The surface this nanobody covers runs from a helix, through a loop and onto a strand, with a neighbouring patch from earlier in the chain. It belongs to an AsnC family transcriptional regulator from Haematobacter, possibly a single domain of it.

Target: MRCIFVQLRCTPGKTYAVADAIYDREVVSELYSTSGEWDLLAKIYIPEEEDTGRWLADNLFDIADIQRSLTTMTFKAF

Starting nanobody: DVQLQASGGGSVQAGGSLRLSCVASQNVSLDGAVGWYRQVPGSQRERVALIYDGTTYYAGSVEGRFTISRDNAKNSIYLQMNNLKPEDSAVYYCRAGSGGDYWGQGTQVTVSS

Predicted complex (target, then binder):
């Protein structure tokens, strides 16, 4: 499993609806609302053999009202 | 209200082509994620193509044969389907996901062998 973090910017007023949709899909390990330019932070484990971009498109990016995202790849957990 | 209208379906022999169109009403933005989905009776709706943040994504079964596009001037989404196979037969739905979750009413595609 590969760990990534995805920050999401949602349509104004839609953050909780997006969070509920993500939660219902059961595709993220942890999900937080955050302050600043981003509205949500998701911690996601992806199978090592999966393409990250395709996985995100299949599991996350077709949820309504996700406007932008920023994916942070990780290499080593301490 | 009718917010997305899908059209362009029909009957075609295997190996043929069809171009689906989806016109959004003026109050529906296509600046967010847009996509095409299909459903065979008795099965779950599957995503065929998606445009998200300037990148296109396709289901493995259609990659290389189908092309999604968006024309913001015409407020429209298209799906060009080439080299059609009988397993592509389904009702095709367009979707827009900005400011809400909007779905077209569907257009039937039937591919005979």
């Amino acid at each position: 499993m590969r760990c990534i973090f995805v920050q999401l910017r949602c349509t104004p007023g839609k953050t909780y609806a997006v969070a509920d949709a993500i939660y219902d899909r059961e595709v993220v390990s942890e999900l937080y609302s955050t302050s600043g330019e981003w509205d949500l932070l998701a911690k996601i484990y992806i199978p090592e053999e999966e393409d990250t971009g395709r996985w995100l498109a299949d599991n996350l990016f077709d949820i309504a009202d996700i406007q932008r995202s920023l994916t942070t790849m990780t290499f080593k957990a301490f | 209200d009718v917010q997305l209208q899908a059209s362009g379906g029909g009957s075609v022999q295997a190996g043929g082509s069809l171009r689906l169109s989806c016109v959004a009403s003026q109050n529906v933005s296509l600046d967010g994620a847009v996509g095409w989905y299909r459903q065979v009776p008795g099965s779950q709706r599957e995503r065929v193509a998606l445009i998200y943040d300037g990148t296109t994504y396709y289901a493995g079964s259609v990659e290389g044969r189908f092309t999604i596009s968006r024309d913001n001037a015409k407020n429209s989404i298209y799906l060009q389907m080439n080299n059609l196979k009988p397993e592509d037969s389904a009702v095709y739905y367009c979707r827009a996901g900005s400011g809400g979750d909007y779905w077209g009413q569907g257009t039937q595609v039937t591919v005979s062998s």

All structures and binding effects here are computed predictions, not experimental results. Numbering is sequential along each chain rather than by an antibody scheme. Every mutation is in the nanobody, and each mutant is compared with the reference, the best design so far.

## Tyr52 to Trp

What does a larger ring do in CDR2, the second binding loop? The starting design has no reliable placement on the target, so Tyr52 has no contacts to describe.

Prediction: Tyr52 to Trp ranks higher and becomes the reference. Trp52 lies against the target's Phe61, Ile66, Gln67, Arg68 and Ser69 and hydrogen bonds to the Ile66 backbone. A broad ring without tyrosine's hydroxyl may suit this partly greasy patch.

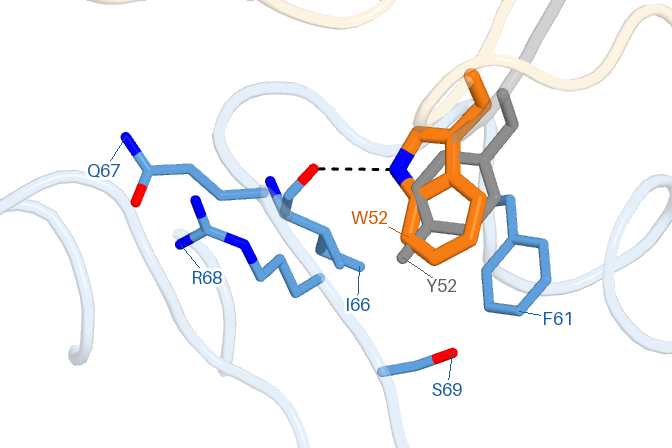
Tyr52 to Trp beside Phe61 and Ile66 through Ser69, with the old side chain gray, the new one orange and the target blue. In every panel, a dashed line is a polar contact in that particular model; the discussion ignores those that don't recur across predictions.

## Gly97 to Leu

Is there room for a side chain at this CDR3 position? Gly97 makes a backbone-to-backbone hydrogen bond with the target's Asp65.

Prediction: With Gly97 to Leu, binding is predicted to be worse, and glycine stays. The mutant has no dependable docking position, which leaves the cause unclear.

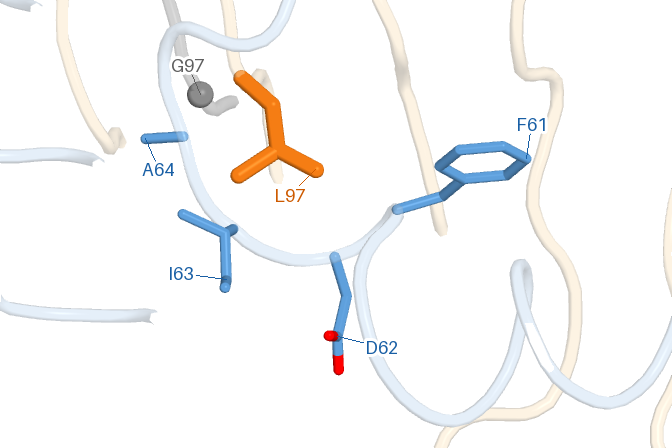
Gly97 to Leu, with target residues Phe61 through Ala64.

## Leu50 to Phe

How does an aromatic ring compare with leucine in CDR2? Leu50 rests against the target's Phe61 and Asp62.

Prediction: Leu50 to Phe is expected to enhance affinity and is kept. Phe50 retains those contacts and reaches the target's Ala57, so the ring probably buries more nonpolar surface.

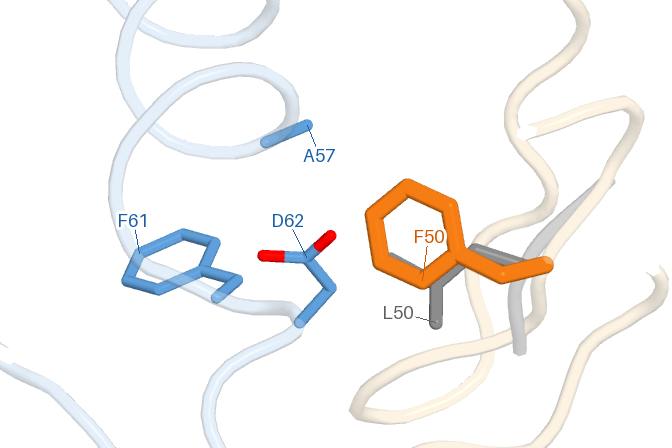
Leu50 to Phe, with the target's Ala57, Phe61 and Asp62.

## Trp52 to Phe

What happens when the ring at 52 shrinks? Trp52 covers the target's Phe61 and Ile66 through Ser69, and bonds to the Ile66 backbone.

Prediction: Trp52 to Phe ranks higher, giving a new reference. Phe52 covers the same residues without the hydrogen bond, while the binder's Asp53 now meets the target's Arg68 and bonds to the Ser69 backbone. The smaller ring may let CDR2 settle closer to the strand.

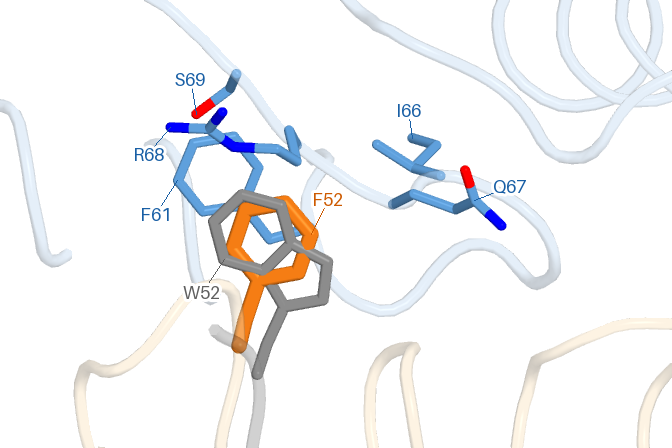
Trp52 to Phe, with the target's Phe61 and Ile66 through Ser69.

## Asp53 to Asn

Does the charge at 53 matter? Asp53 lies against the target's Arg68 and hydrogen bonds to the Ser69 backbone.

Prediction: Asp53 to Asn is predicted to bind far worse and is dropped. Asn53 keeps no lasting contact with the target. Since the shapes are so similar, the negative charge beside Arg68 is the likely difference.

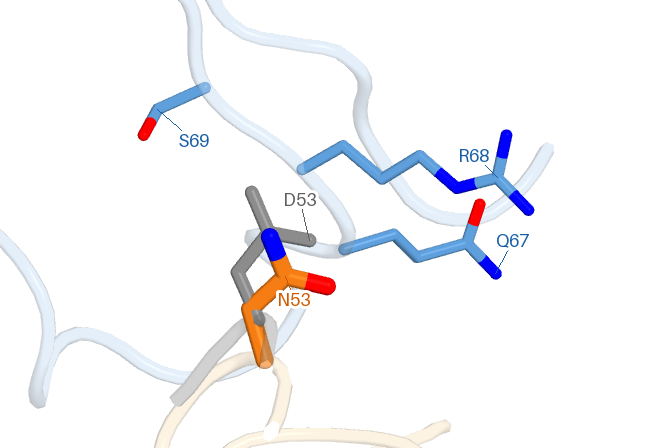
Asp53 to Asn, with the target's Gln67, Arg68 and Ser69.

## Asp53 to Tyr

Could a ring serve here instead? Asp53 engages the target's Arg68 and the backbone of Ser69.

Prediction: Asp53 to Tyr ranks far lower, so aspartate remains. No convincing complex emerges. Tyrosine removes the charge and adds bulk, and either could be responsible.

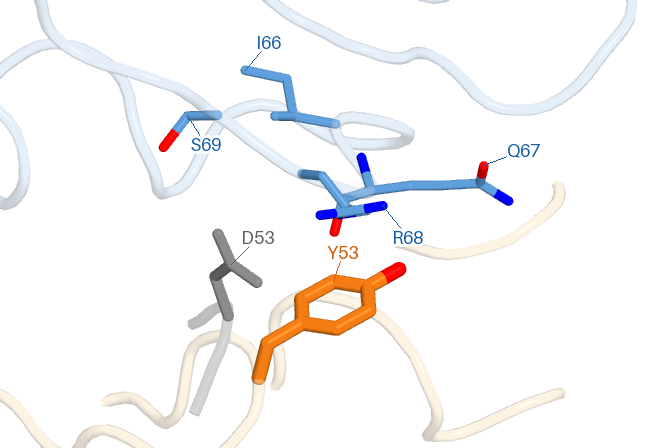
Asp53 to Tyr, with target residues Ile66 through Ser69.

## Ser98 to Asn

What does an amide do in CDR3? Ser98 only grazes the target's Thr11, Asp65 and Gln67.

Prediction: Ser98 to Asn leaves expected affinity about the same, and the reference stands. Asn98 hydrogen bonds to the target's Thr11 and Gln67, but the binder's Tyr58 loses its backbone bond to the target's Arg54. Gain and loss may cancel.

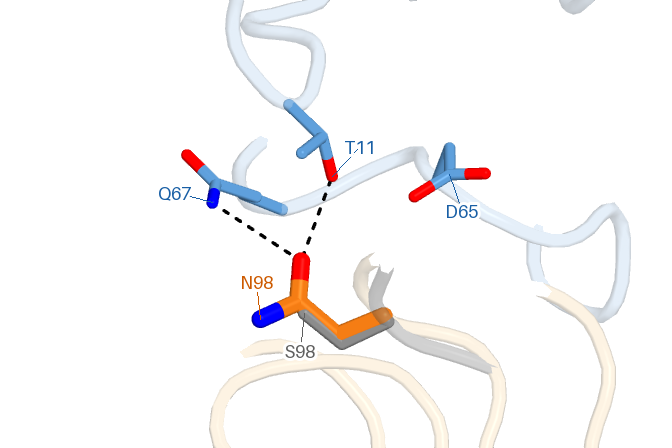
Ser98 to Asn, with the target's Thr11, Asp65 and Gln67.

## Gly100 to Lys

How does a positive charge fare near an acidic residue? Gly100 hydrogen bonds through its backbone to the target's Asp65.

Prediction: Gly100 to Lys is expected to reduce affinity and is set aside. Lys100 merely brushes Asp65, with no salt bridge to replace the lost bond. The loop may need glycine's flexibility to present its backbone.

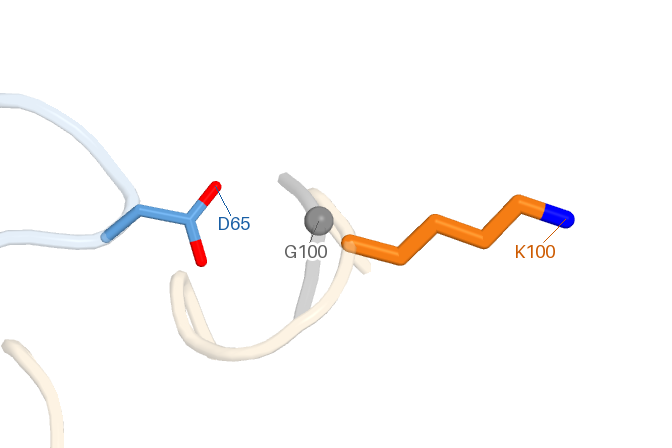
Gly100 to Lys, with the target's Asp65.

## Phe52 to Ile

Does position 52 need a ring, or just a nonpolar group? Phe52 spans the target's Phe61 and Ile66 through Ser69.

Prediction: Phe52 to Ile ranks far lower, and phenylalanine stays. The nanobody no longer docks reliably. A short, branched side chain probably cannot cover this patch as a flat ring does.

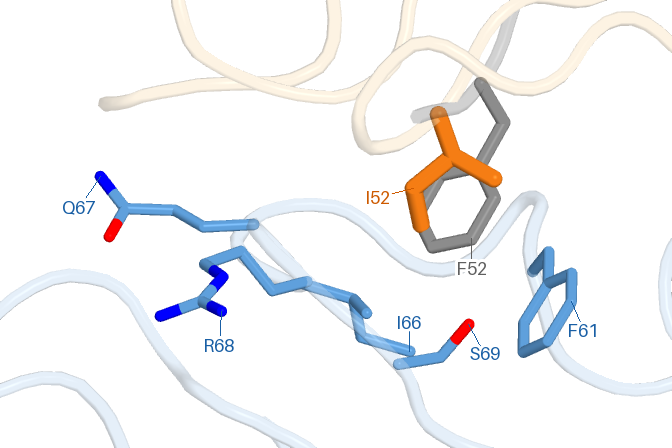
Phe52 to Ile, with the target's Phe61 and Ile66 through Ser69.

## Gly97 to Leu, with Phe50 and Phe52

How does leucine at 97 fare in the current reference? Gly97 still pairs its backbone with that of the target's Asp65.

Prediction: Gly97 to Leu is now predicted to bind better and is carried forward. Leu97 keeps the backbone bond and leans on the target's Asp62 and Ala64. Elsewhere, the binder's Arg47 loses its salt bridge to Asp62, its Arg95 loses a bond to the Asp62 backbone, and its Phe50 leaves the target's Ala57.

The added packing apparently outweighs these losses. Only positions 50 and 52 have changed since this mutation ranked lower, so together they may seat the nanobody in a way that accommodates leucine.

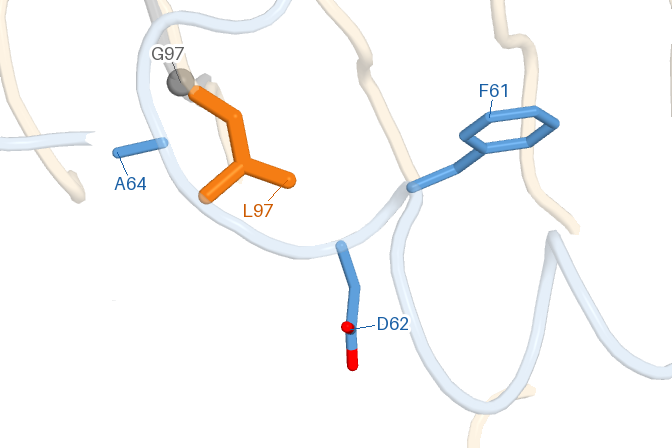
Gly97 to Leu, with the target's Phe61, Asp62 and Ala64.

## Leu97 to His

What about a polar ring in the same place? Leu97 touches the target's Asp62 and Ala64 and bonds backbone to backbone with Asp65.

Prediction: A large drop in affinity is expected for Leu97 to His, so leucine stays. His97 preserves those contacts. The binder's Arg95 and Ser98 gain bonds to the target's Asp62 backbone and Thr11 respectively, while its Gly99 loses a backbone bond to Asp65. These shifts do not readily explain so large a drop.

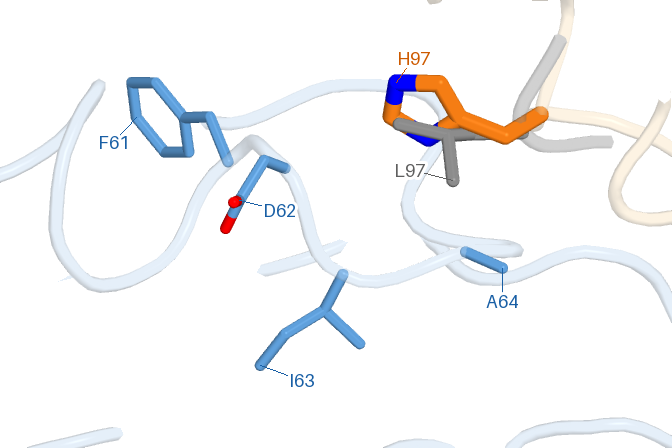
Leu97 to His, with target residues Phe61 through Ala64.

## Asp53 to Glu

Does length matter if the charge is unchanged? Asp53 sits against the target's Arg68, bonded to the Ser69 backbone.

Prediction: Asp53 to Glu ranks lower and is not kept. Glu53 holds both contacts and adds a hydrogen bond to Ser69, so contacts alone do not explain the result. The longer chain may cost more to hold still, though it does less harm than the uncharged replacements.

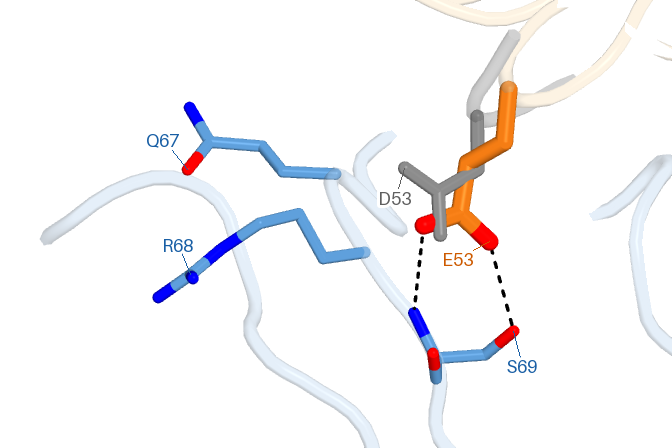
Asp53 to Glu, with the target's Gln67, Arg68 and Ser69.

## Tyr57 to Leu

Can leucine stand in for the ring facing the helix? The binder's Tyr57, in CDR2, rests on the target's Ala57.

Prediction: Tyr57 to Leu is predicted to bind much worse, leaving tyrosine in place. Leu57 touches the target's Arg54 instead. A flat ring may cover the helix around the small alanine more fully.

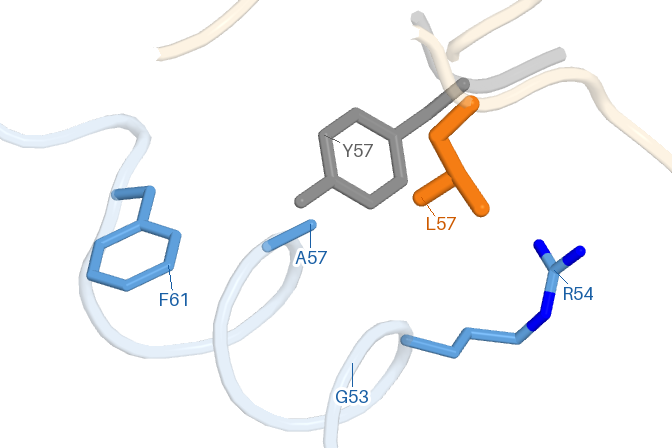
Tyr57 to Leu, with the target's Gly53, Arg54, Ala57 and Phe61.

## Leu97 to Ile

Are these isomers interchangeable? Leu97 lies on the target's Asp62 and Ala64, its backbone bonded to that of Asp65.

Prediction: Leu97 to Ile ranks far lower and is discarded. The mutant has no trustworthy placement. Isoleucine branches next to the backbone, which may disturb the loop's pairing with Asp65.

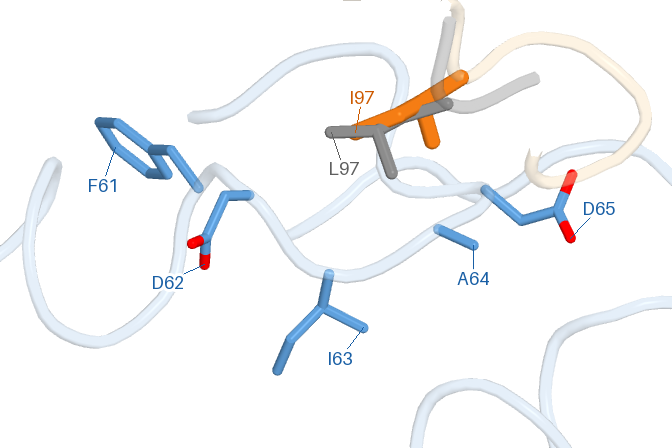
Leu97 to Ile, with target residues Phe61 through Asp65.

## Gly100 to Asp

What does a small acidic side chain do at 100? The Gly100 backbone bonds to the target's Asp65.

Prediction: Gly100 to Asp is expected to reduce affinity sharply, and glycine remains. No reliable complex is found. Repulsion from Asp65 may add to the cost of giving up glycine.

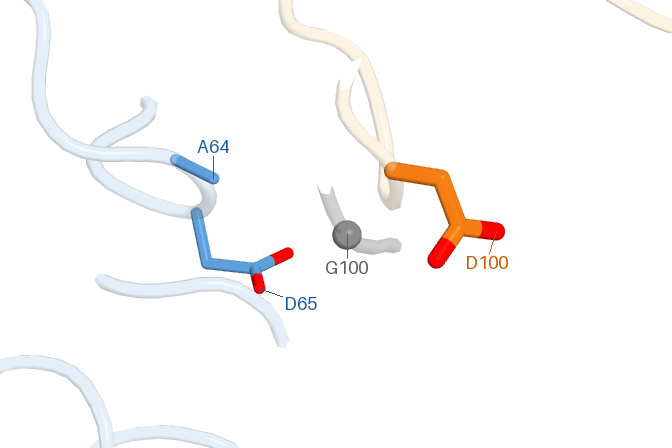
Gly100 to Asp, with the target's Ala64 and Asp65.

## Ser98 to Arg

How does a long, charged side chain behave at 98? In this reference, Ser98 makes only glancing contact with the target's Thr11 and Asp65.

Prediction: Ser98 to Arg ranks higher and becomes the reference. Arg98 lies along the target's Thr11 and Gln67 and hydrogen bonds to Gln67. Its length probably helps, supplying packing as well as the hydrogen bonding that asparagine offered.

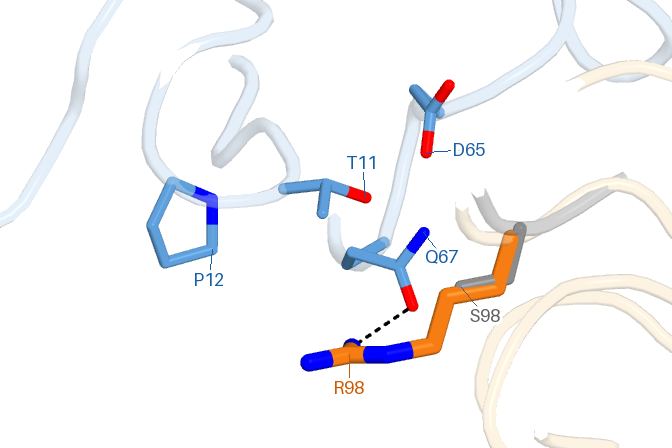
Ser98 to Arg, with the target's Thr11, Pro12, Asp65 and Gln67.

## Leu97 to Asn

What if a side chain of similar shape is polar? Leu97 contacts the target's Asp62 and Ala64 and the Asp65 backbone.

Prediction: Far worse binding is predicted for Leu97 to Asn, so the reference holds. Asn97 keeps the Ala64 and Asp65 contacts and, like the binder's Arg95, gains a bond to the Asp62 backbone. However, the binder's Arg98 loses its hold on the target's Gln67. The new bonds seem a poor trade for that and for leucine's nonpolar packing.

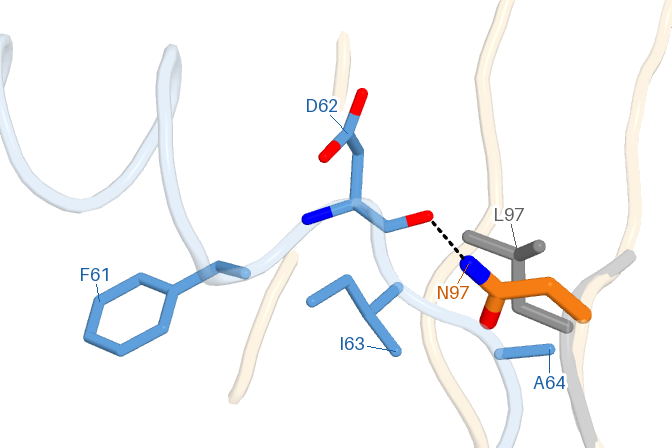
Leu97 to Asn, with target residues Phe61 through Ala64.

## Gly100 to Leu

How does an uncharged side chain fare at 100? Gly100 meets the target through its backbone bond to Asp65.

Prediction: Gly100 to Leu ranks much lower and is dropped. Its docking is uncertain. With positive, negative and nonpolar replacements all ranking lower, this spot probably needs glycine's small size or flexibility.

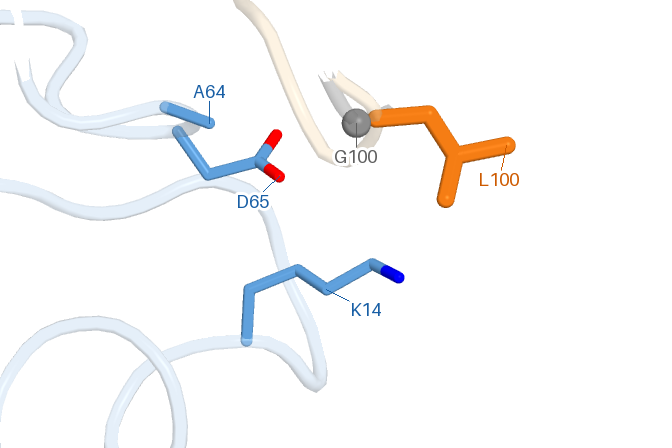
Gly100 to Leu, laid onto the reference's pose, with the target's Lys14, Ala64 and Asp65.

## What this target wants

The best design overall carries Phe50, Phe52, Leu97 and Arg98. It ranks far higher than the start, with a confidently predicted interface.

Final nanobody: DVQLQASGGGSVQAGGSLRLSCVASQNVSLDGAVGWYRQVPGSQRERVAFIFDGTTYYAGSVEGRFTISRDNAKNSIYLQMNNLKPEDSAVYYCRALRGGDYWGQGTQVTVSS

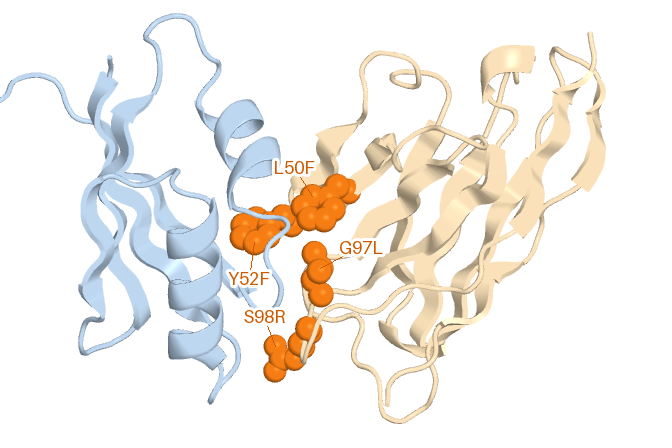
The final complex, with the target pale blue, the binder pale orange and side chains that differ from the start as orange spheres.

In CDR2, the predictions favor phenylalanines at 50 and 52 around the target's Phe61, tyrosine at 57 over its Ala57, and a short, acidic aspartate at 53 beside its Arg68 and Ser69. The helix is also held by the binder's framework Arg47, which meets Ala57 and forms a salt bridge with Asp58, and by the binder's Tyr58 backbone, bonded to Arg54.

In CDR3, they favor backbone bonds from positions 97, 99 and 100 to the target's Asp65, with arginine at 98 reaching Thr11 and Gln67. Leucine at 97 is preferred against Asp62 and Ala64, but only in designs that already have both phenylalanines.

They argue against aliphatic replacements for the rings at 52 and 57, a neutral or longer side chain at 53, polar residues or isoleucine at 97, and replacing glycine at 100.